The target is a zinc-dependent peptidase from Nitrospirales.

Target sequence: MFGFINGLLRRSHRERLRFAKFPSHWLEILKTNVPLYTQLSASDQDQLKWRVQVFLAEKRFEGCGGLTITDEMIVTIAGHACLLLLRRDTDFYPELYSILLYPSAFLVPVKRDFGDAPGIVHEGVDALCGEAWPTGAIVLSWDEVCKASLDDRDGTNVTVHEFAHLLDMEGGAADGTPILRNHKQYMGWVKVFEAEFQYLRRARRRGRSTVLDKYGTEHPAEFFAVATEAFFENPTALKQQHSALYSAIKGYYQQDPVMWLFRKK

Starting nanobody, numbered sequentially along the chain: QWQLVESGGGLVQAGGSLRLSCTASGFDFDIYYLGWYRQTAGNEREWVAFIRDDGSTKYADSVKGRFTISRDNAKNTVYLQMNSLKPEDTAVYYCAAVHGHDIRRRHWGQGTPVTVSS

Predicted structure:
């Protein structure tokens, strides 16, 4: 009963948001801080704006470590997070309730080791504003989020990275395999991703430059997240160097970022 | 396995200098941010200095101009050069590694004590 009633209320509210005016200062934030927005078709831009309104209505942002939350912060994060949902009519990260935002990575509190000051054992302390994964919160730092607004950086996007993990978990576990449409897509996915994961591990071992962030060698879930980053942030190089991987990710997201570049040029 | 080992701590007079080292093993040092923290008895661990994988640095206001963080990726080592030391710099110093894609997780060393006498 409770989940059924909440589902009806959410759908009604989301429908009302289709008719709400998108604030002009939010649009300026998208144009400035989410460069991929400007590469989308007019129809996809409208879809993204609606999804941003839904996301901001349903998710809580909490400023931590002395940070005061601003529209720039919430719209920037929502813009990147909703880009992953652009061709989906499913839920908006249903296990996510809140985003904890710190000014920088150095201010995020973490568990303490027992090797603390002599004579005193301090208990570990989790994040001050709660602990994210999988308890319904994620932790971001504004300085790391802002790196994705810079032109031609290293192709990383920590917001896309963290939200890719949420998509991975929809499949029941954070194992690098999101929910796929059918068994055939699943079998193709597993084959491509295993091969590409082992390739990245060899490239890291040999010190070779790659379009994929080598942090993706830490775990198959990290591989999916960094592959998602490269798909959106560096799609031409990913397609050229990792064509099977590009095709698998394209099939999952139902988006083709390489074609955005050609359409707009 | 992940391991961070600090060294270079000890007793020094106010106005003196120390150089702390932290050597890493079991992970790809080059892609991690490295930092130094310090802790006094009964207090929370306090951030001191930080160096990113691209070499950019940040310092706590209390140590700016006196402390310098640096890294040597070939030796998997991060350093903290501490000059013009004050008694209030007395603490156990810890190095830590963090990746920008997972800012909640720290890898800690065991700590090295530093005592600055007046």
């Amino acid at each position: 009963m409770f989940g059924f009633i909440n589902g009806l209320l959410r759908r009604s509210h989301r429908e009302r948001l289709r008719f709400a005016k998108f604030p002009s200062h939010w649009l300026e934030i998208l144009k400035t801080n989410v460069p991929l927005y400007t590469q989308l078709s007019a129809s996809d831009q409208d879809q993204l704006k609606w999804r941003v309104q839904v996301f901001l209505a349903e998710k809580r942002f909490e400023g931590c470590g002395g940070l005061t939350i601003t529209d720039e912060m919430i719209v920037t994060i929502a813009g990147h997070a909703c880009l992953l949902l652009l061709r989906r009519d499913t839920d908006f990260y249903p296990e996510l309730y809140s985003i904890l935002l710190y000014p920088s990575a150095f201010l995020v509190p973490v568990k303490r080791d027992f090797g603390d000051a002599p004579g005193i054992v301090h208990e570990g302390v989790d994040a001050l504003c709660g602990e994210a994964w999988p308890t319904g919160a994620i932790v971001l730092s504004w300085d790391e989020v802002c790196k994705a607004s810079l032109d031609d950086r290293d192709g990383t996007n920590v917001t896309v990275h963290e939200f890719a993990h949420l998509l991975d978990m929809e499949g029941g576990a954070a194992d690098g395999t999101p929910i796929l449409r059918n068994h055939k897509q699943y079998m193709g996915w597993v084959k491509v991703f295993e091969a590409e994961f082992q390739y990245l591990r060899r490239a890291r071992r040999r010190g070779r430059s790659t379009v994929l962030d080598k942090y993706g060698t830490e775990h198959p879930a990290e591989f999916f997240a960094v592959a998602t980053e490269a798909f959106f942030e560096n799609p031409t190089a990913l397609k050229q160097q990792h064509s099977a991987l590009y095709s698998a990710i394209k099939g999952y997201y139902q988006q083709d970022p390489v074609m955005w570049l050609f359409r707009k040029k | 396995q992940w391991q961070l080992v600090e060294s270079g701590g000890g007793l020094v007079q106010a106005g003196g200098s120390l150089r702390l080292s932290c050597t890493a093993s079991g992970f790809d040092f080059d892609i991690y941010y490295l930092g130094w923290y310090r802790q006094t008895a009964g207090n929370e661990r306090e951030w001191v200095a930080f160096i990113r994988d691209d070499g950019s640095t940040k310092y706590a206001d209390s140590v700016k101009g006196r402390f310098t963080i640096s890294r040597d990726n070939a030796k998997n080592t991060v350093y903290l050069q501490m000059n013009s030391l004050k008694p209030e710099d007395t603490a156990v110093y810890y190095c830590a590694a963090v990746h920008g894609h997972d800012i909640r997780r720290r890898h800690w060393g065991q700590g090295t004590p530093v005592t600055v006498s007046s």

All structures and binding outcomes here are computed, not measured.

Binder Y32 grazes target Y215 and E218, while binder Y33 hydrogen-bonds to target E144 and K147. How should the variant with Y32->S and Y33->R rank against its parent, the starting design?

Result: Below the parent in predicted binding. The pose shifts: S32 has no steady partner, R33 forms a salt bridge with target E144, and binder W47 and F50 leave target F106. Losing that aromatic packing may outweigh the new bridge.

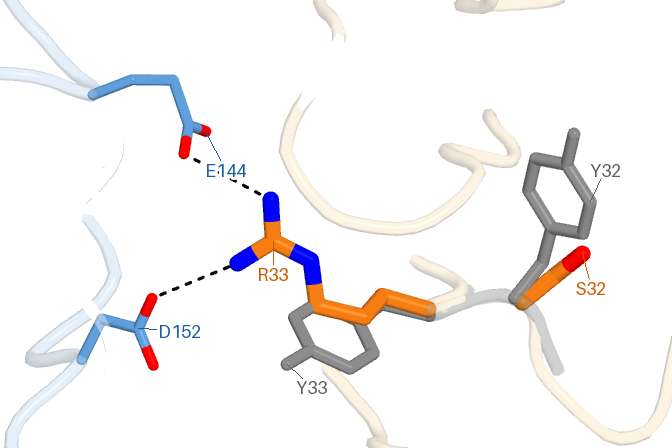
Y32->S and Y33->R near target E144 and D152, with the old binder overlaid on the new pose (old side chains gray, new orange, target blue). Only one of the repeated predictions is pictured each time, with dashes for its possible hydrogen bonds; only those that persist from model to model count as bonds in the text.

Binder I31 has no steady contact, and binder F50 rests against target F106. Is I31->M with F50->L affinity-enhancing, affinity-reducing or neutral?

Result: Affinity-reducing, as modelled. M31 reaches target K214, and L50 still meets target F106. Leucine may cover that ring less well, though this step cannot separate the replacements.

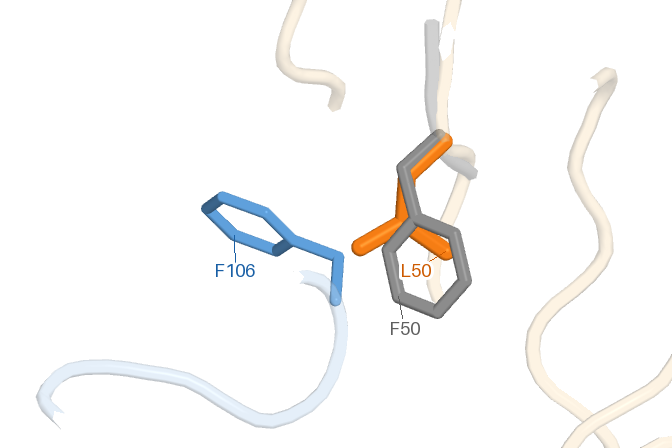
F50->L beside target F106.

Would Y33->H, replacing the tyrosine that hydrogen-bonds to target E144 and K147, tighten or loosen the grip?

Result: Neither, by prediction, so the parent stays. H33 keeps the bond to target E144 and touches target F106. A smaller polar ring seems able to do much the same job.

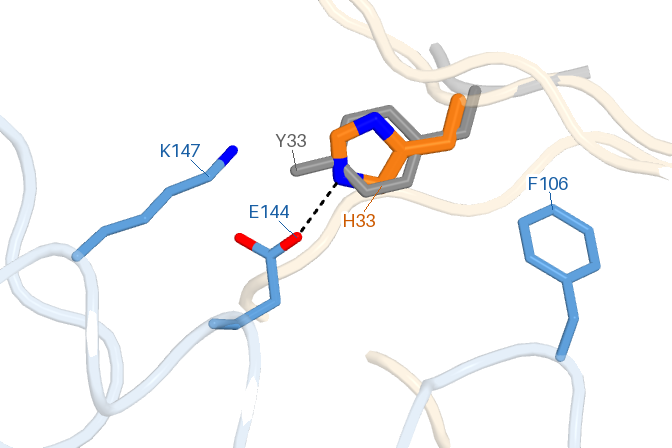
Y33->H with target F106, E144 and K147.

Binder D28 in CDR1 forms a salt bridge with target R204. Binder H101 in CDR3 sits among target T156, H161 and Y215, hydrogen-bonding to E229. Is D28->I with H101->K an upgrade?

Result: Yes, a predicted upgrade, and the new parent. In a shifted pose, I28 lies against target R204 and E218, while binder D30 takes over the R204 bridge. K101 forms salt bridges with target D213 and E229. Its positive charge plausibly suits this acidic site, although either replacement could contribute.

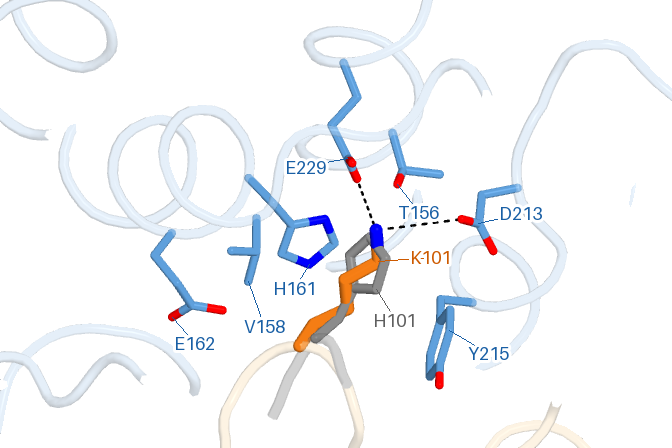
H101->K among target H161, D213, Y215 and E229.

Binder G100 only skims target E144, V158 and Y215. Is binding increased, decreased or unchanged by G100->R?

Result: Greatly decreased, in the prediction. R100 pairs with target D213, but binder R105 loses its bridge to target E218, and binder W108 its bond to the target K111 backbone. CDR3 may need glycine's small size or flexibility here.

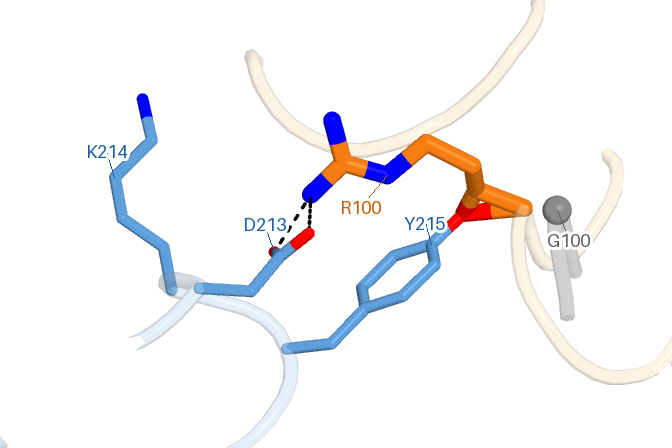
G100->R near target D213, K214 and Y215.

Binder Y32 now hydrogen-bonds to target E218. Does Y32->R improve binding, or is it a liability?

Result: Neither; it is computed to be neutral and is not kept. The pose shifts, and R32 forms a salt bridge with target E144 close to the positive K147. Attraction and repulsion may roughly cancel.

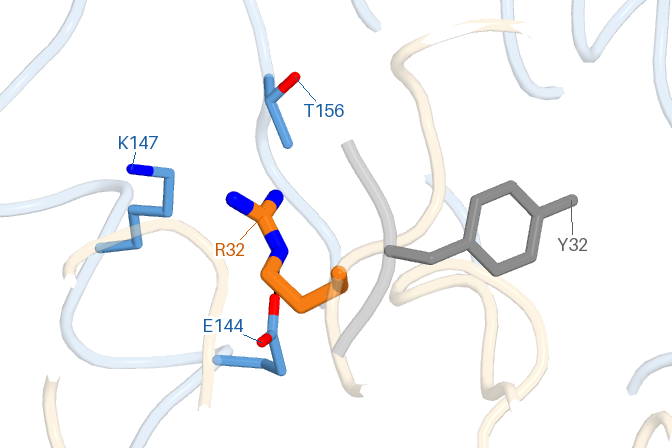
Y32->R near target E144, K147 and T156, with the old binder overlaid on the new pose.

Binder I31 now nestles against target K214, Y215 and E218, while binder V98 brushes target A105. Where should I31->W with V98->W rank?

Result: Below the parent in modelled binding. W31 contacts target R204, K214 and Y215, and W98 meets target A105 and F106. Binder Y32 and H99 lose hydrogen bonds to target E218, suggesting that the added bulk disturbs polar contacts.

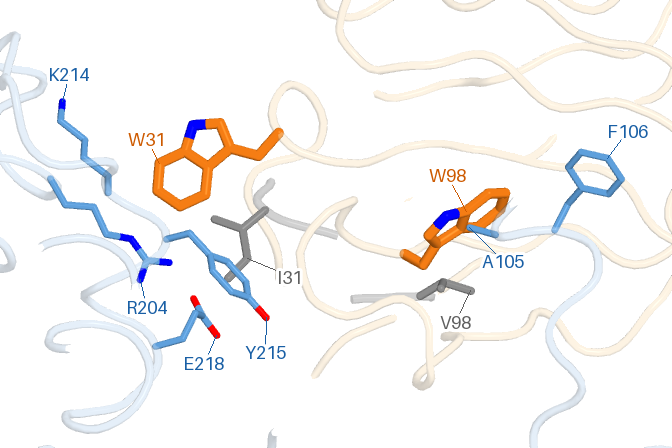
I31->W and V98->W with target A105, F106, R204, K214 and Y215.

Binder D53 hardly reaches target Y215, while binder K101 bridges target D213 and E229. Does D53->V with K101->H enhance affinity, reduce it or leave it alone?

Result: It reduces predicted affinity. V53 finds no steady partner, and H101 trades the salt bridges for a hydrogen bond to target E229. This supports a role for lysine's charge, though valine may share the blame.

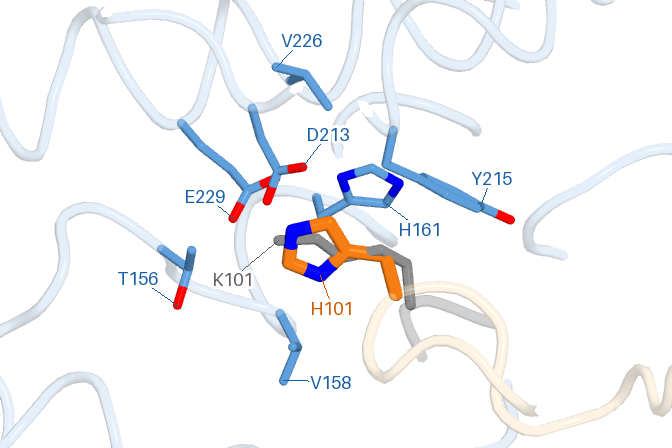
K101->H among target H161, D213, Y215 and E229.

Binder Y33 hydrogen-bonds to target E144, and binder R106 to the target backbone at A105 and V108. Would Y33->H with R106->Q tighten or loosen the hold?

Result: Neither is expected, and the parent stays. H33 preserves its bond, while Q106 only grazes target V108, P109 and V110. Arginine's backbone bonds may be dispensable, or offset by a new bridge from binder D54 to target K147.

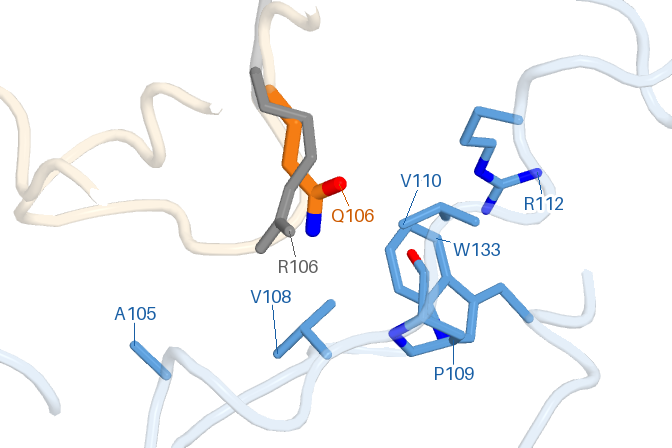
R106->Q near target A105, V108, P109 and V110.

Binder G100 makes only glancing contact, while binder R105 forms salt bridges with target E218 and E222. Is G100->Y with R105->K an upgrade?

Result: No, a predicted downgrade. Y100 leans on target E144 and R153, but K105 holds no steady contact despite keeping the charge. Lysine's shorter reach, crowding at position 100, or both could be responsible.

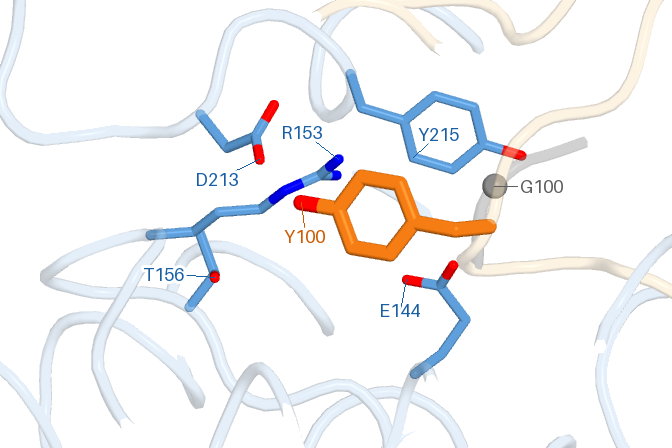
G100->Y near target E144, R153 and Y215.

Binder D102 sits near the similarly charged target E162, and binder R106 bonds to the target backbone. Is binding increased, decreased or unchanged by D102->L with R106->Q?

Result: Sharply decreased, as computed. L102 contacts target H161, E162 and Y215, while Q106 loses the backbone bonds. Since R106->Q is tolerated in an earlier pairing, suspicion falls on leucine, which may suit this polar site poorly even though it removes a repulsion.

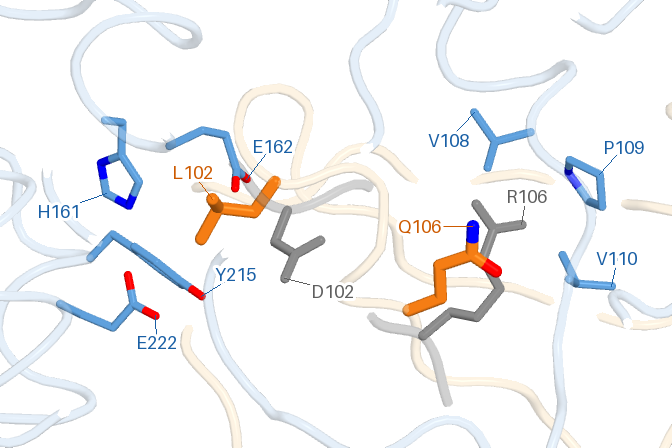
D102->L and R106->Q with target V108, V110, H161, E162 and Y215.

Binder I28 rests against target R204 and E218. Does I28->V help binding, or is it a liability?

Result: Neither, by prediction, so isoleucine stays. V28 still touches target R204, suggesting that a shorter branched side chain suffices.

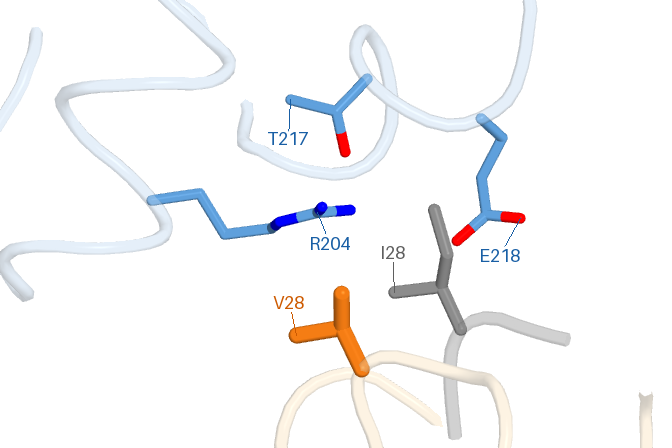
I28->V beside target R204, T217 and E218.

Binder I31 touches target K214, Y215 and E218. Binder R104 lies along target F114, V121, W133 and V139, bonding to the backbone of A117 and I120. How should I31->L with R104->F rank?

Result: Level with the parent in predicted binding, and not kept. L31 retains target K214 and Y215, while F104 meets target F114, P118, G119, W133 and V139. Nonpolar contact may compensate for the lost hydrogen bonds.

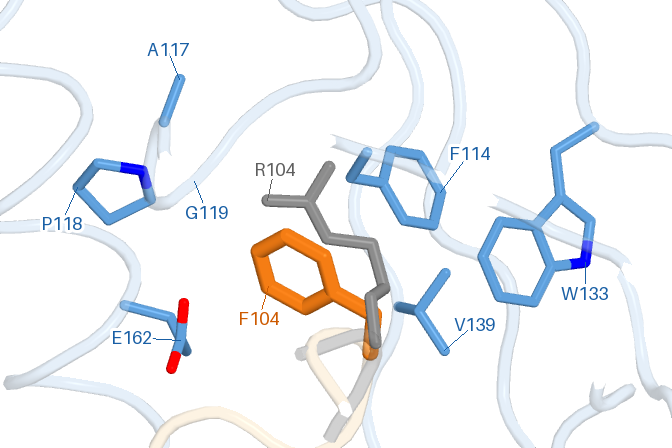
R104->F among target F114, P118, W133 and V139.

Besides its side-chain contacts, binder I31 makes a backbone hydrogen bond to target Y215. Is I31->S affinity-enhancing, affinity-reducing or neutral?

Result: Affinity-enhancing in the model, and it becomes the parent. S31 has no steady contact, but binder I28 gains target K214, and binder Y33 regains its bond to target K147. Other bonds disappear, so the contacts do not clearly explain the gain.

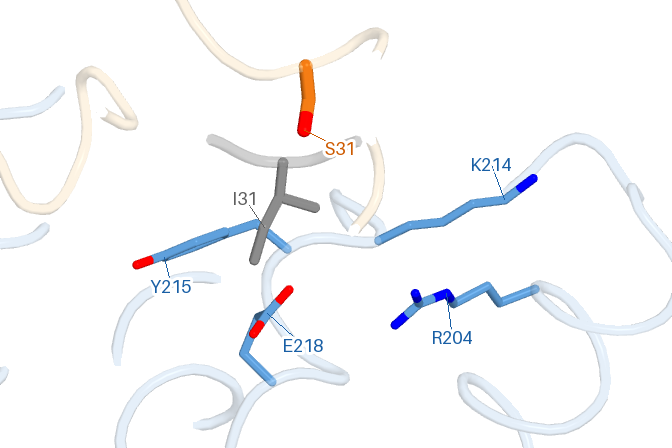
I31->S near target R204, K214, Y215 and E218.

Binder F50 in CDR2 still lies against target F106. Would F50->L alone tighten or loosen the grip?

Result: Loosen it, as predicted. L50 keeps touching target F106, which gains other neighbours but loses binder K58. With the replacement isolated, an aromatic ring appears the better partner for that phenylalanine.

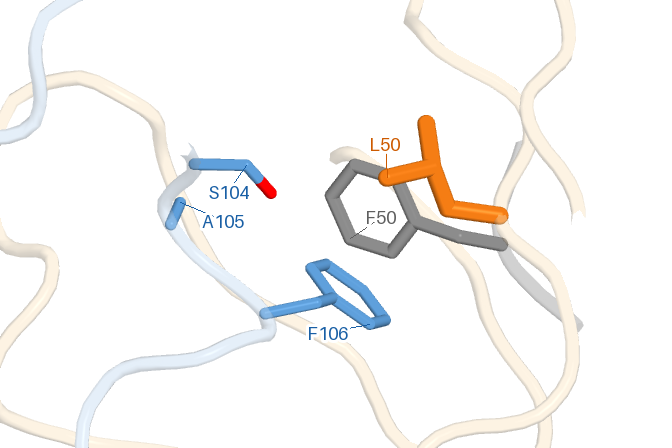
F50->L with target S104, A105 and F106.

Binder Y32 now only brushes target Y215 and E218. Binder R104 touches target W133 and V139 and bonds to the A117 backbone. Is Y32->D with R104->Y an upgrade?

Result: No, a modelled downgrade. The pose shifts, with D32 bridging to target K147 beside the negative E144. Y104 bonds to the target backbone at G119 and V139, but binder I28 leaves target R204 and K214. Repulsion and lost packing may outweigh the new bonds.

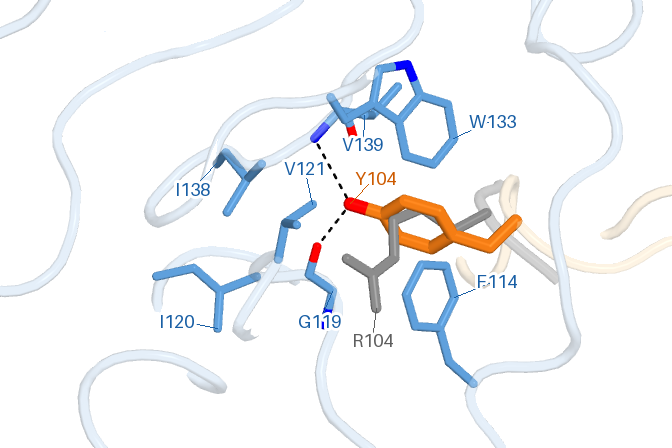
R104->Y among target F114, G119, W133 and V139.

Binder K58 leans on target F106, and binder R104 on target W133 and V139. Is binding increased, decreased or unchanged by K58->N with R104->G?

Result: Increased, by prediction, and both replacements are kept. N58 maintains contact with target F106, G104 just skims target F114 and V139, and binder Y32 settles against target Y215 and hydrogen-bonds to E218. Glycine may let CDR3 seat more comfortably, but neither replacement is tested alone.

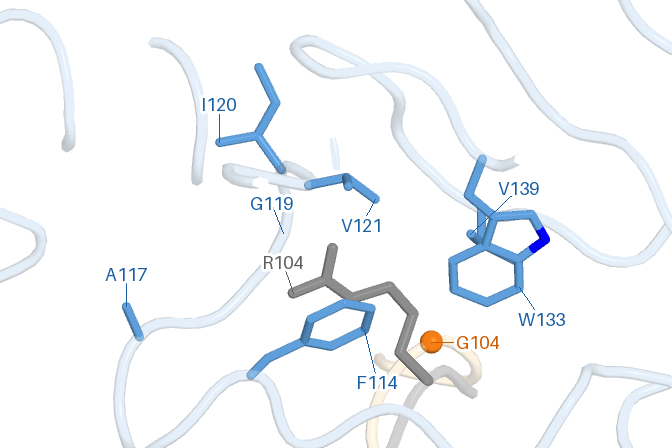
R104->G near target F114, A117, W133 and V139.

The best design overall carries D28->I, I31->S, K58->N, H101->K and R104->G. Its predicted binding is far better than the starting design's, and its interface is modelled with confidence.

Final sequence: QWQLVESGGGLVQAGGSLRLSCTASGFIFDSYYLGWYRQTAGNEREWVAFIRDDGSTNYADSVKGRFTISRDNAKNTVYLQMNSLKPEDTAVYYCAAVHGKDIGRRHWGQGTPVTVSS

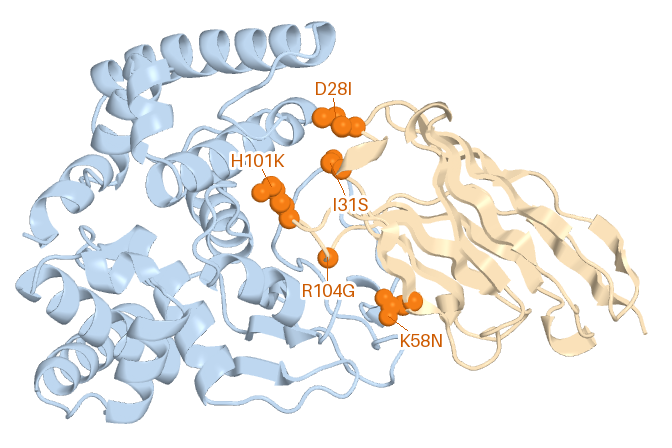
The final complex, with the target pale blue, the binder pale orange and side chains that differ from the start as orange spheres.

What does this target want from a binder?

The predictions favor a CDR3 that fits a polar, acidic site. Binder K101 pairs with target D213 and E229, binder R105 with target E222, and binder D102 hydrogen-bonds to target H161, H165 and Y215. Nonpolar contacts complete the core: binder W47 and an aromatic F50 meet target F106, and binder I103 meets target V139 and L140. In CDR1, the predictions favor a branched hydrophobic residue at 28 against target R204, and a polar ring, tyrosine or histidine, at 33 for target E144.

Small residues fare well at binder positions 31 and 104, the latter alongside N58, so more contact is not always better. The predictions argue against leucine at binder position 50, bulk at 100 and, less certainly because the replacements come paired, giving up K101, D102 or R105.